A Helical Minibinder Against an S-Layer Homology Domain Protein

The surface covered by this binder was made largely of loops, bordered by helices, and mixed hydrophobic side chains with polar and charged ones. It belonged to an S-layer homology domain-containing protein from Paenibacillaceae. All structures and binding outcomes here were computed, not measured.

Target sequence: MTMKRKLSTIAMGTLLTISLTGQAYAAPSTFTDLDKTAVKAQIMSLQEQGIVKGVSASKFLPDQVLTAAEGIQLITNTFHLSLAAISFNKAPTASGVFDHVKDDAWFAEAFINAHFNGVEIPKDIDPLKPLTREEFTIFFMQAMEKSGQLPLIKIAPPDIKDGEQIAEGNLGLIQRSLIMNINKLDKDGNFNPQEHITRAETASLIYTALEYLKANPHPAE

Starting binder, a helical protein of 94 residues: SKDDDKEFQKDLEEAAEVFVDLLEDFLDAVEEVAEKNPKLKEKLISFQAELFVEMQDAIQKAANKGKVNPDDLVEELEELAEKYADKLEEIRKQ

Computed backbone of the complex, before any changes:
Amino acid sequence: MTMKRKLSTIAMGTLLTISLTGQAYAAPSTFTDLDKTAVKAQIMSLQEQGIVKGVSASKFLPDQVLTAAEGIQLITNTFHLSLAAISFNKAPTASGVFDHVKDDAWFAEAFINAHFNGVEIPKDIDPLKPLTREEFTIFFMQAMEKSGQLPLIKIAPPDIKDGEQIAEGNLGLIQRSLIMNINKLDKDGNFNPQEHITRAETASLIYTALEYLKANPHPAE
Amino acid sequence: SKDDDKEFQKDLEEAAEVFVDLLEDFLDAVEEVAEKNPKLKEKLISFQAELFVEMQDAIQKAANKGKVNPDDLVEELEELAEKYADKLEEIRKQ
Repeated sequence: MTMKRKLSTIAMGTLLTISLTGQAYAAPSTFTDLDKTAVKAQIMSLQEQGIVKGVSASKFLPDQVLTAAEGIQLITNTFHLSLAAISFNKAPTASGVFDHVKDDAWFAEAFINAHFNGVEIPKDIDPLKPLTREEFTIFFMQAMEKSGQLPLIKIAPPDIKDGEQIAEGNLGLIQRSLIMNINKLDKDGNFNPQEHITRAETASLIYTALEYLKANPHPAE
Repeated sequence: SKDDDKEFQKDLEEAAEVFVDLLEDFLDAVEEVAEKNPKLKEKLISFQAELFVEMQDAIQKAANKGKVNPDDLVEELEELAEKYADKLEEIRKQ
């Protein structure tokens, strides 16, 4: 019986497709862990577009907190950040830019691409740490702004009850994200900047941002 | 020929199944500790996220090489899970 192989977790009839490679698969994926997720349709739409991927063929892990490594990779993919338009005397390396990003890490190229396209990632960032809502929002909005996709908005920003918890330099971009419906205040008027963002919340944020940009194209000039 | 690498993809799929199962078992252990020690919640969230990324990194490196010994990759994932189980016990003692 093949179940005597030393895989320790055999006995599951789970359908698997390798999604960690970044490869696109033509076969349909059905995640078994999205039935309780309010944003299932948004996640499936982003997967169909190739923007987000499951952890396996059958699991998305919607409640898993998003790490800096995952967050920067998603942002780089969403906005197609690359080095193609930038001239260098010597090809940059992740270890030359960041204190804690190894050159052979799967996310290393995404960090380089985001950095040189104006995403203000701390030099000493720990790529393995969970991101807060504030951190992800700022990186995402910076990428949108620097890629020339952030529209001008002349609407007064909403009042944020916990705004004192937001770093002074971050308030403007967070207010812009609220006006664009990329983020929402909770029913008490809080942004919750220090809460960790999940994979499902991140997918919903990306989906909403892309829908806003389609409905509000940047004026030709 | 170069697009027909079904055995390699099957081996990676087996490793991804092990990864998900190990991570789910670890999450259950973390939740149990967090329920008994609410003050550790933040530390436990960061700790679990660290294991997740290290396991992703192991699988992605095998995928980038285009070949894998599935028993060796699974053993690496199991060793990571064991390492973090030991660290979880240290956190519990706080």

Each candidate was made from the running best, initially the starting binder, and compared with it. Substitutions were always in the binder.

The first candidate carried Ala49→Gly in helix 2, where alanine rested on the target's Pro130. The mutant was predicted to bind about as avidly as the running best and was not kept. Glycine only grazed target Gln64, Val65, Thr67 and Leu128. The binder shifted, gaining contacts with target Gln64, Ala69 and Arg199 but loosening around Pro130, and these changes may have cancelled.

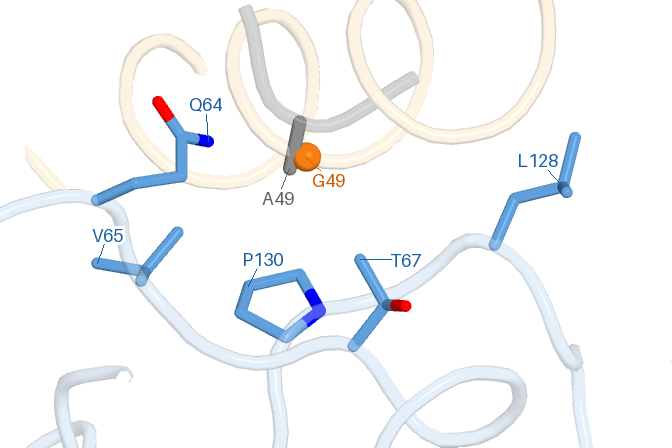
Ala49→Gly near target Gln64, Val65 and Pro130, with the old side chain gray, the new one orange and target residues blue. Here and below, any dashes link polar atoms that lie close in one sampled model; the discussion ignores those that don't recur across predictions.

Phe52→Trp enlarged a helix 2 ring that lay against target Val55, Gln64 and Glu70. The modelled hold was neither tighter nor looser, so phenylalanine stayed. Tryptophan kept those partners, reached Leu61 and Arg199, and hydrogen-bonded to Glu70. Binder Glu42, however, stopped packing against target His196, perhaps offsetting the gains.

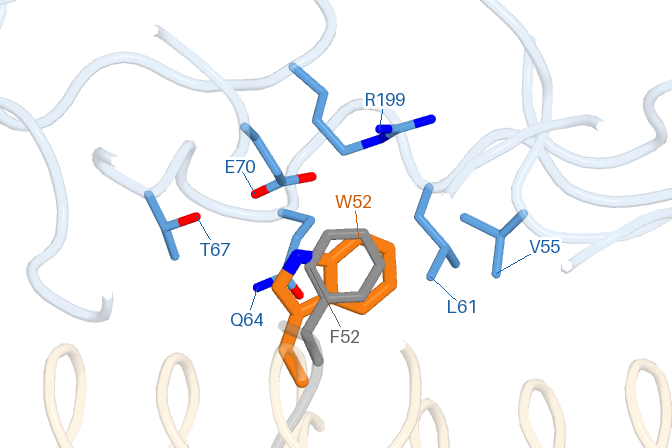
Phe52→Trp among target Val55, Leu61, Gln64, Glu70 and Arg199.

Phe52→Val replaced the same ring with a small branched side chain. This was a large predicted setback, and the candidate was discarded. No reliable binding arrangement emerged. Valine was probably too short to span the surface from target Val55 to Glu70.

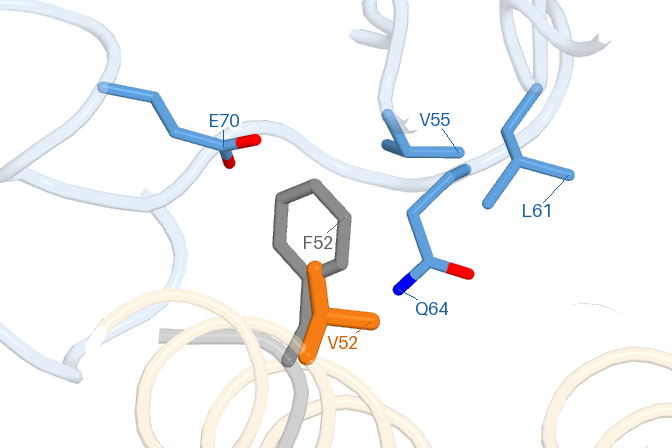
Phe52→Val beside target Val55, Leu61, Gln64 and Glu70.

Gln48→Ala removed a helix 2 amide that hydrogen-bonded to target Gln64. The mutant was expected to bind far less avidly and was rejected. It could not be placed on the target with confidence. A methyl group cannot form that bond, which may have helped to locate the helix.

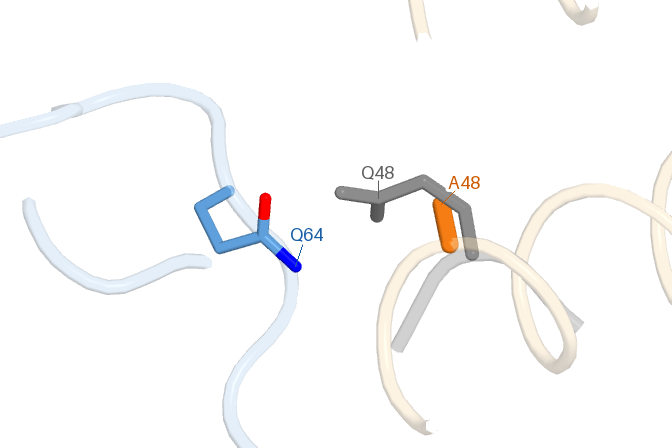
Gln48→Ala near target Gln64, with the variant overlaid on the earlier pose.

Phe52→Leu exchanged the ring contacting target Val55, Gln64 and Glu70 for a medium-sized aliphatic group. The computed hold was much looser, and phenylalanine again stayed. The complex had no dependable geometry. Since tryptophan was tolerated while valine and leucine were not, the site apparently needed a broad aromatic face as well as hydrophobicity.

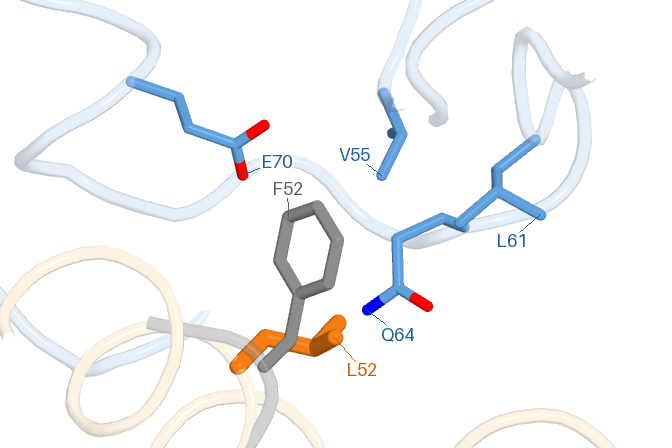
Phe52→Leu near target Val55, Gln64 and Glu70, with the variant overlaid on the earlier pose.

Gln56→His altered a helix 2 residue that only brushed target Leu20, Glu70 and Trp106. It was a predicted setback and was dropped. The binder's placement became uncertain. Glutamine's faint contacts did not explain this, although a rigid ring may have been harder to accommodate than a flexible amide.

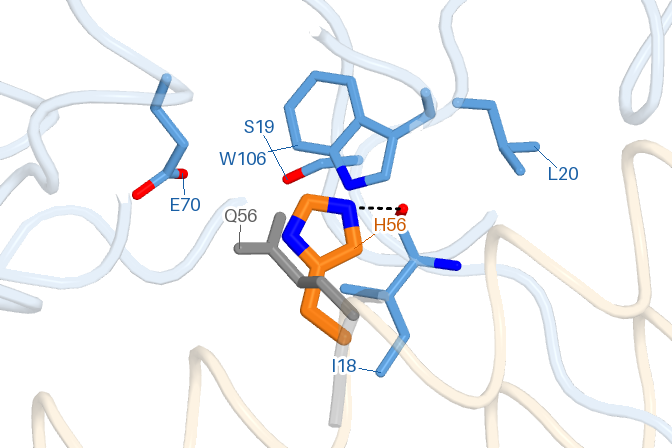
Gln56→His beside target Leu20, Glu70 and Trp106.

Leu27→Met changed a helix 1 residue at the margin of target Gln64. The mutant was predicted to bind more avidly and became the running best. Methionine made no persistent target contact, but the binder shifted so that its Glu13 met target Ser56 and Ala57 and hydrogen-bonded to the Ala57 backbone. The benefit therefore seemed indirect, perhaps arising from how helix 1 settled.

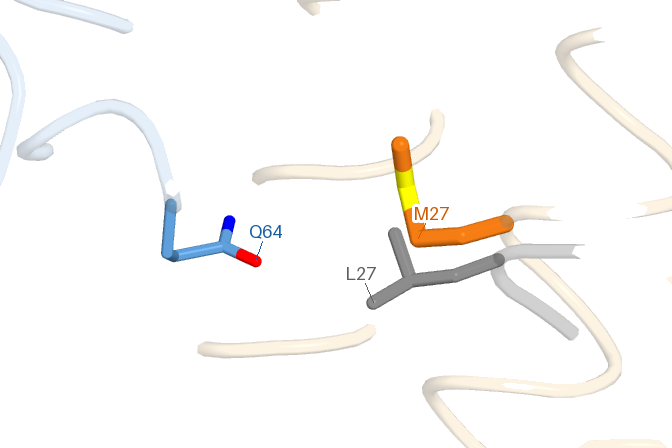
Leu27→Met near target Gln64.

Glu17→Asp and Gln48→Asn together shortened two hydrogen-bonding side chains. Glu17, in helix 1, had bonded to target Ser56 and Ser58, and Gln48 to Gln64. The modelled hold was looser, and neither substitution was kept. Asn48 still bonded to Gln64, but Asp17 scarcely reached Ser56, and binder Glu13 no longer leaned on that serine. Lost reach at position 17 was a plausible cause, though the pair did not isolate it.

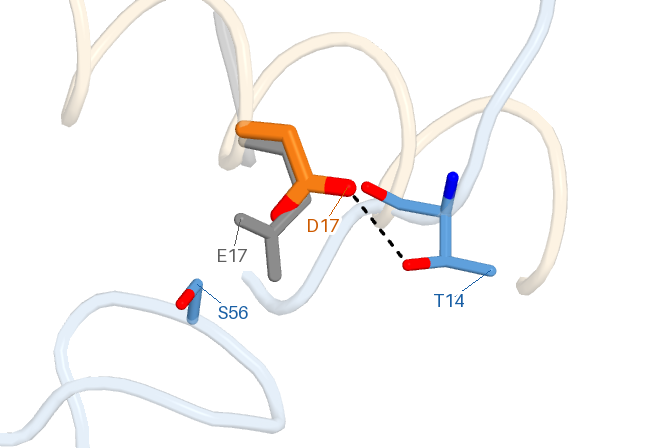
Glu17→Asp near target Thr14 and Ser56, with the old binder overlaid on the new pose.

Ala16→Lys was combined with Ala49→Gly. Ala16, in helix 1, had touched target Ser56, and Ala49 had touched Pro130. The pair was a large predicted improvement, and both substitutions entered the running best. Lys16 kept the Ser56 contact, while Gly49 lightly met Gln64, Val65, Thr67 and Leu128. The binder moved, bringing its Leu23 and Glu24 onto target Leu61, though Glu24 also approached the like-charged Asp33. Better seating of helix 1 may have explained the gain. Gly49 had been neutral in the starting binder, but Lys16 was never tested alone, so neither could take sole credit.

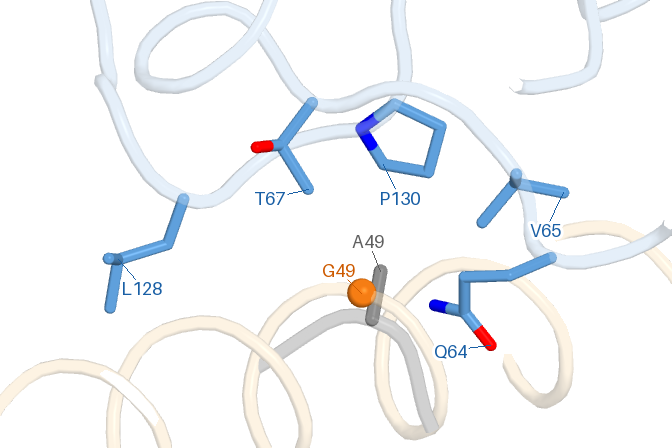
Ala49→Gly beside target Gln64, Val65, Thr67, Leu128 and Pro130.

Gln9→Glu added a negative charge in helix 1, where glutamine had only fleeting contact with target Tyr25. The mutant was expected to bind much as the running best did and was not adopted. The binder shifted, but glutamate found no lasting partner, suggesting a peripheral position.

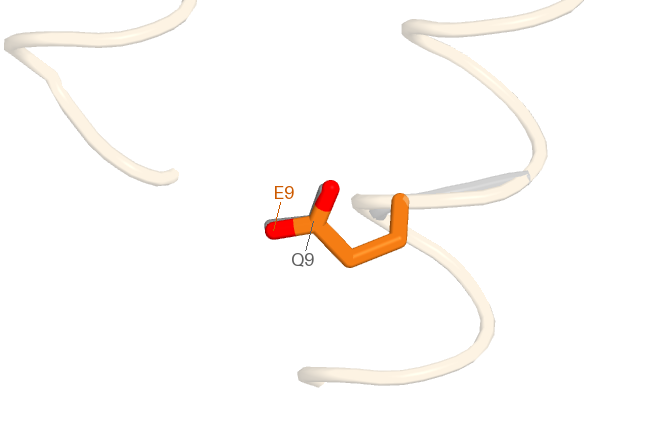
Gln9→Glu, with the old binder overlaid on the new pose and no target residue close enough to draw.

Met27→Pro replaced a side chain that by now rested on target Asp63 and Gln64. The computed hold was much looser, and methionine stayed. Proline touched only Asp63, and the binder sat in a different orientation. Lacking a backbone amide hydrogen, proline probably distorted helix 1.

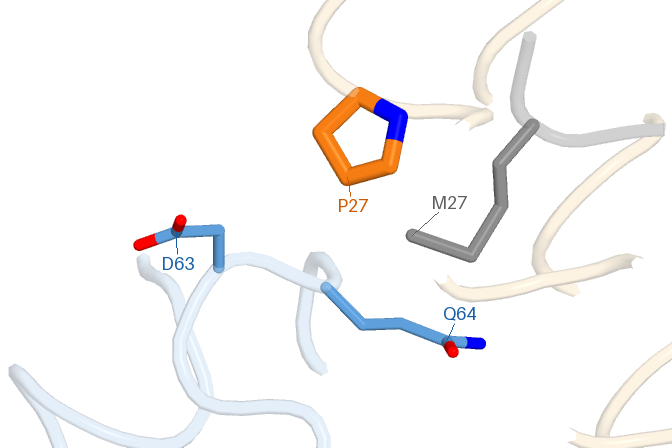
Met27→Pro near target Asp63 and Gln64, with the old binder overlaid on the new pose.

Gln48→Glu and Val53→Asp placed two acids on helix 2. Gln48 had packed against and hydrogen-bonded to target Gln64, while Val53 had contacted Thr67, Ala69, Trp106 and Leu128. The pair was a severe predicted setback and was discarded. The binder docked differently, with Glu48 bonding to target Ser56 and Ser58 and Asp53 forming a salt bridge to Lys59. Burying a charge in valine's largely nonpolar site would probably have been costly, but either substitution could have driven the move.

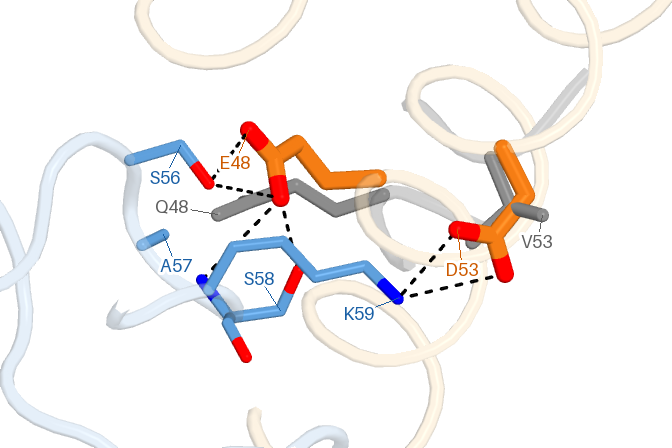
Gln48→Glu and Val53→Asp near target Ser56, Ser58 and Lys59, with the old binder overlaid on the new pose.

Ile45→Ala and Glu54→Asp trimmed two helix 2 residues. Ile45 had lain against target Val65, Pro130 and His196, whereas Glu54 just reached Leu128. The mutant was predicted to bind far less avidly and was rejected. Ala45 lost Val65, Asp54 had no stable contact, and a hydrogen bond from binder Gln48 to target Gln64 disappeared. Reduced hydrophobic bulk at position 45 was the likelier cause, although the effects were not separated.

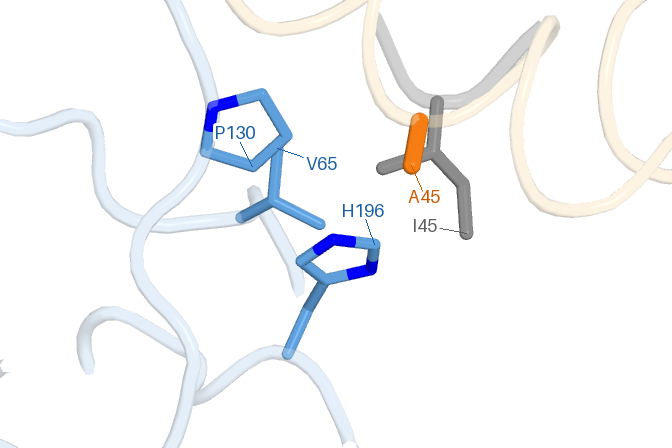
Ile45→Ala near target Val65, Pro130 and His196, with the old binder overlaid on the new pose.

Lys16→Tyr put a ring where lysine lay against target Ser56. The modelled hold was much looser, so lysine was retained. Tyrosine still touched Ser56, but helix 1 lost its hydrogen bond to the target's Ala57 backbone and contacts with Leu61 and Asp63. The ring may have displaced the helix in a way that small alanine and flexible lysine did not.

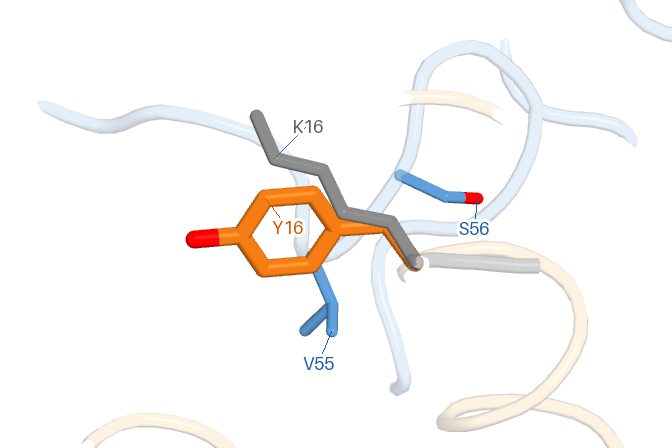
Lys16→Tyr near target Val55 and Ser56, with the old binder overlaid on the new pose.

Leu23→Met changed a helix 1 residue touching target Leu61 and Gln64. It was a predicted improvement and joined the running best. Methionine kept only Leu61. As the binder shifted, Glu82 in helix 3 formed a salt bridge with target Lys4, while binder Lys61 lost one with target Asp104. The unbranched side chain may have allowed a better overall fit, since its own contacts did not explain the gain.

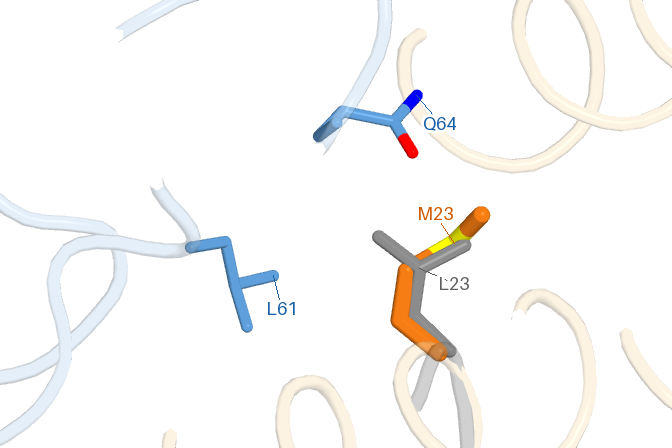
Leu23→Met near target Leu61 and Gln64, with the old binder overlaid on the new pose.

Glu50→Trp was paired with Glu82→Asp. Glu50, in helix 2, had rested on target Leu128 near the like-charged Asp126, and Glu82 had paired with Lys4. The mutant was expected to bind far less avidly and was dropped. Trp50 kept Leu128, but Asp82 lost Lys4 and only skimmed Ser8, and binder Val53 left target Ala69. The broken salt bridge, tryptophan's bulk, or both may have outweighed any relief of charge repulsion.

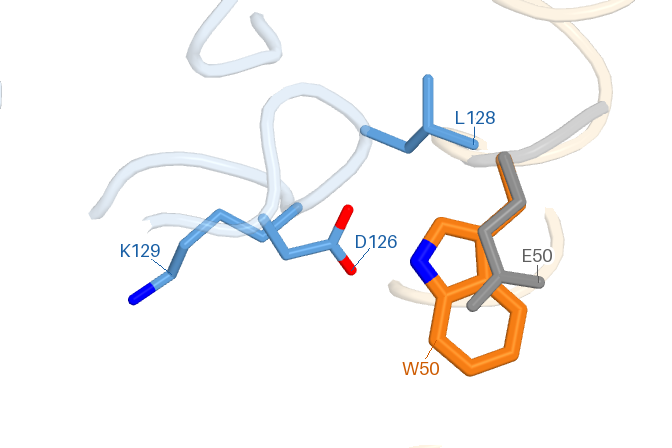
Glu50→Trp beside target Asp126, Leu128 and Lys129.

Phe19→Lys replaced a helix 1 ring that covered target Val55. The computed hold was looser, and phenylalanine stayed. Lysine still reached Val55, and the shifted binder added contacts with target Ser56 and Trp106. A slender, charged side chain was nevertheless probably a poorer partner for valine.

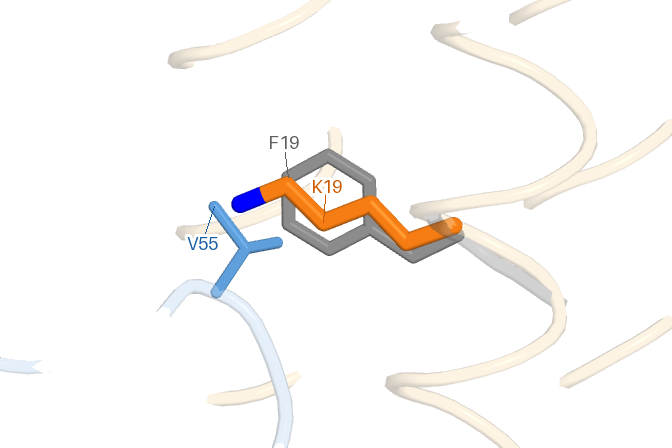
Phe19→Lys near target Val55, with the old binder overlaid on the new pose.

The overall best design carried Ala16→Lys, Leu23→Met, Leu27→Met and Ala49→Gly. It was predicted to bind far better than the starting binder, with a confidently modelled interface.

Final binder: SKDDDKEFQKDLEEAKEVFVDLMEDFMDAVEEVAEKNPKLKEKLISFQGELFVEMQDAIQKAANKGKVNPDDLVEELEELAEKYADKLEEIRKQ

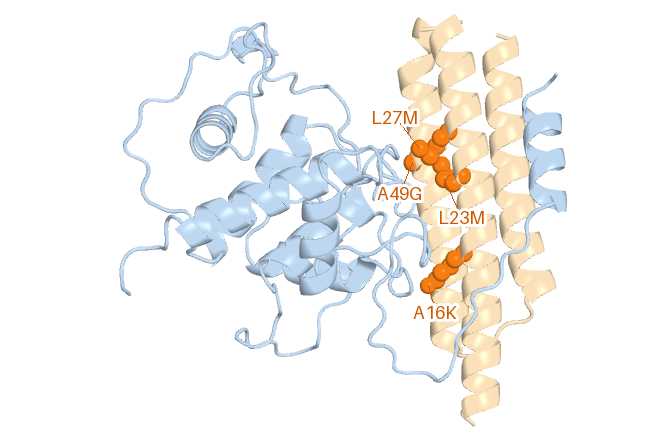
The final complex, with the target pale blue, the binder pale orange and the side chains differing from the start as orange spheres.

On helix 2, the predictions favored an aromatic residue at binder position 52, facing target Val55, Gln64 and Arg199, and an amide at 48 to bond with Gln64. Paired substitutions suggested, less firmly, keeping hydrophobic Ile45 against target Val65, Pro130 and His196, and Val53 against Thr67, Ala69 and Leu128.

On helix 1, they favored phenylalanine at 19 over target Val55, flexible methionines at 23 and 27 beside Leu61, Asp63 and Gln64, and lysine at 16 in combination with glycine at 49. Glutamates at binder positions 17 and 82 appeared to supply the reach needed for the target's Ser56 and Ser58 and its Lys4, respectively.

The predictions disfavored valine, leucine or similar aliphatic replacements at 52, alanine at 48, paired acids at 48 and 53, histidine at 56, tyrosine at 16, lysine at 19 and proline at 27. Extra contacts at one position did not guarantee tighter predicted binding, and the favored substitutions seemed to act through the seating of the whole binder.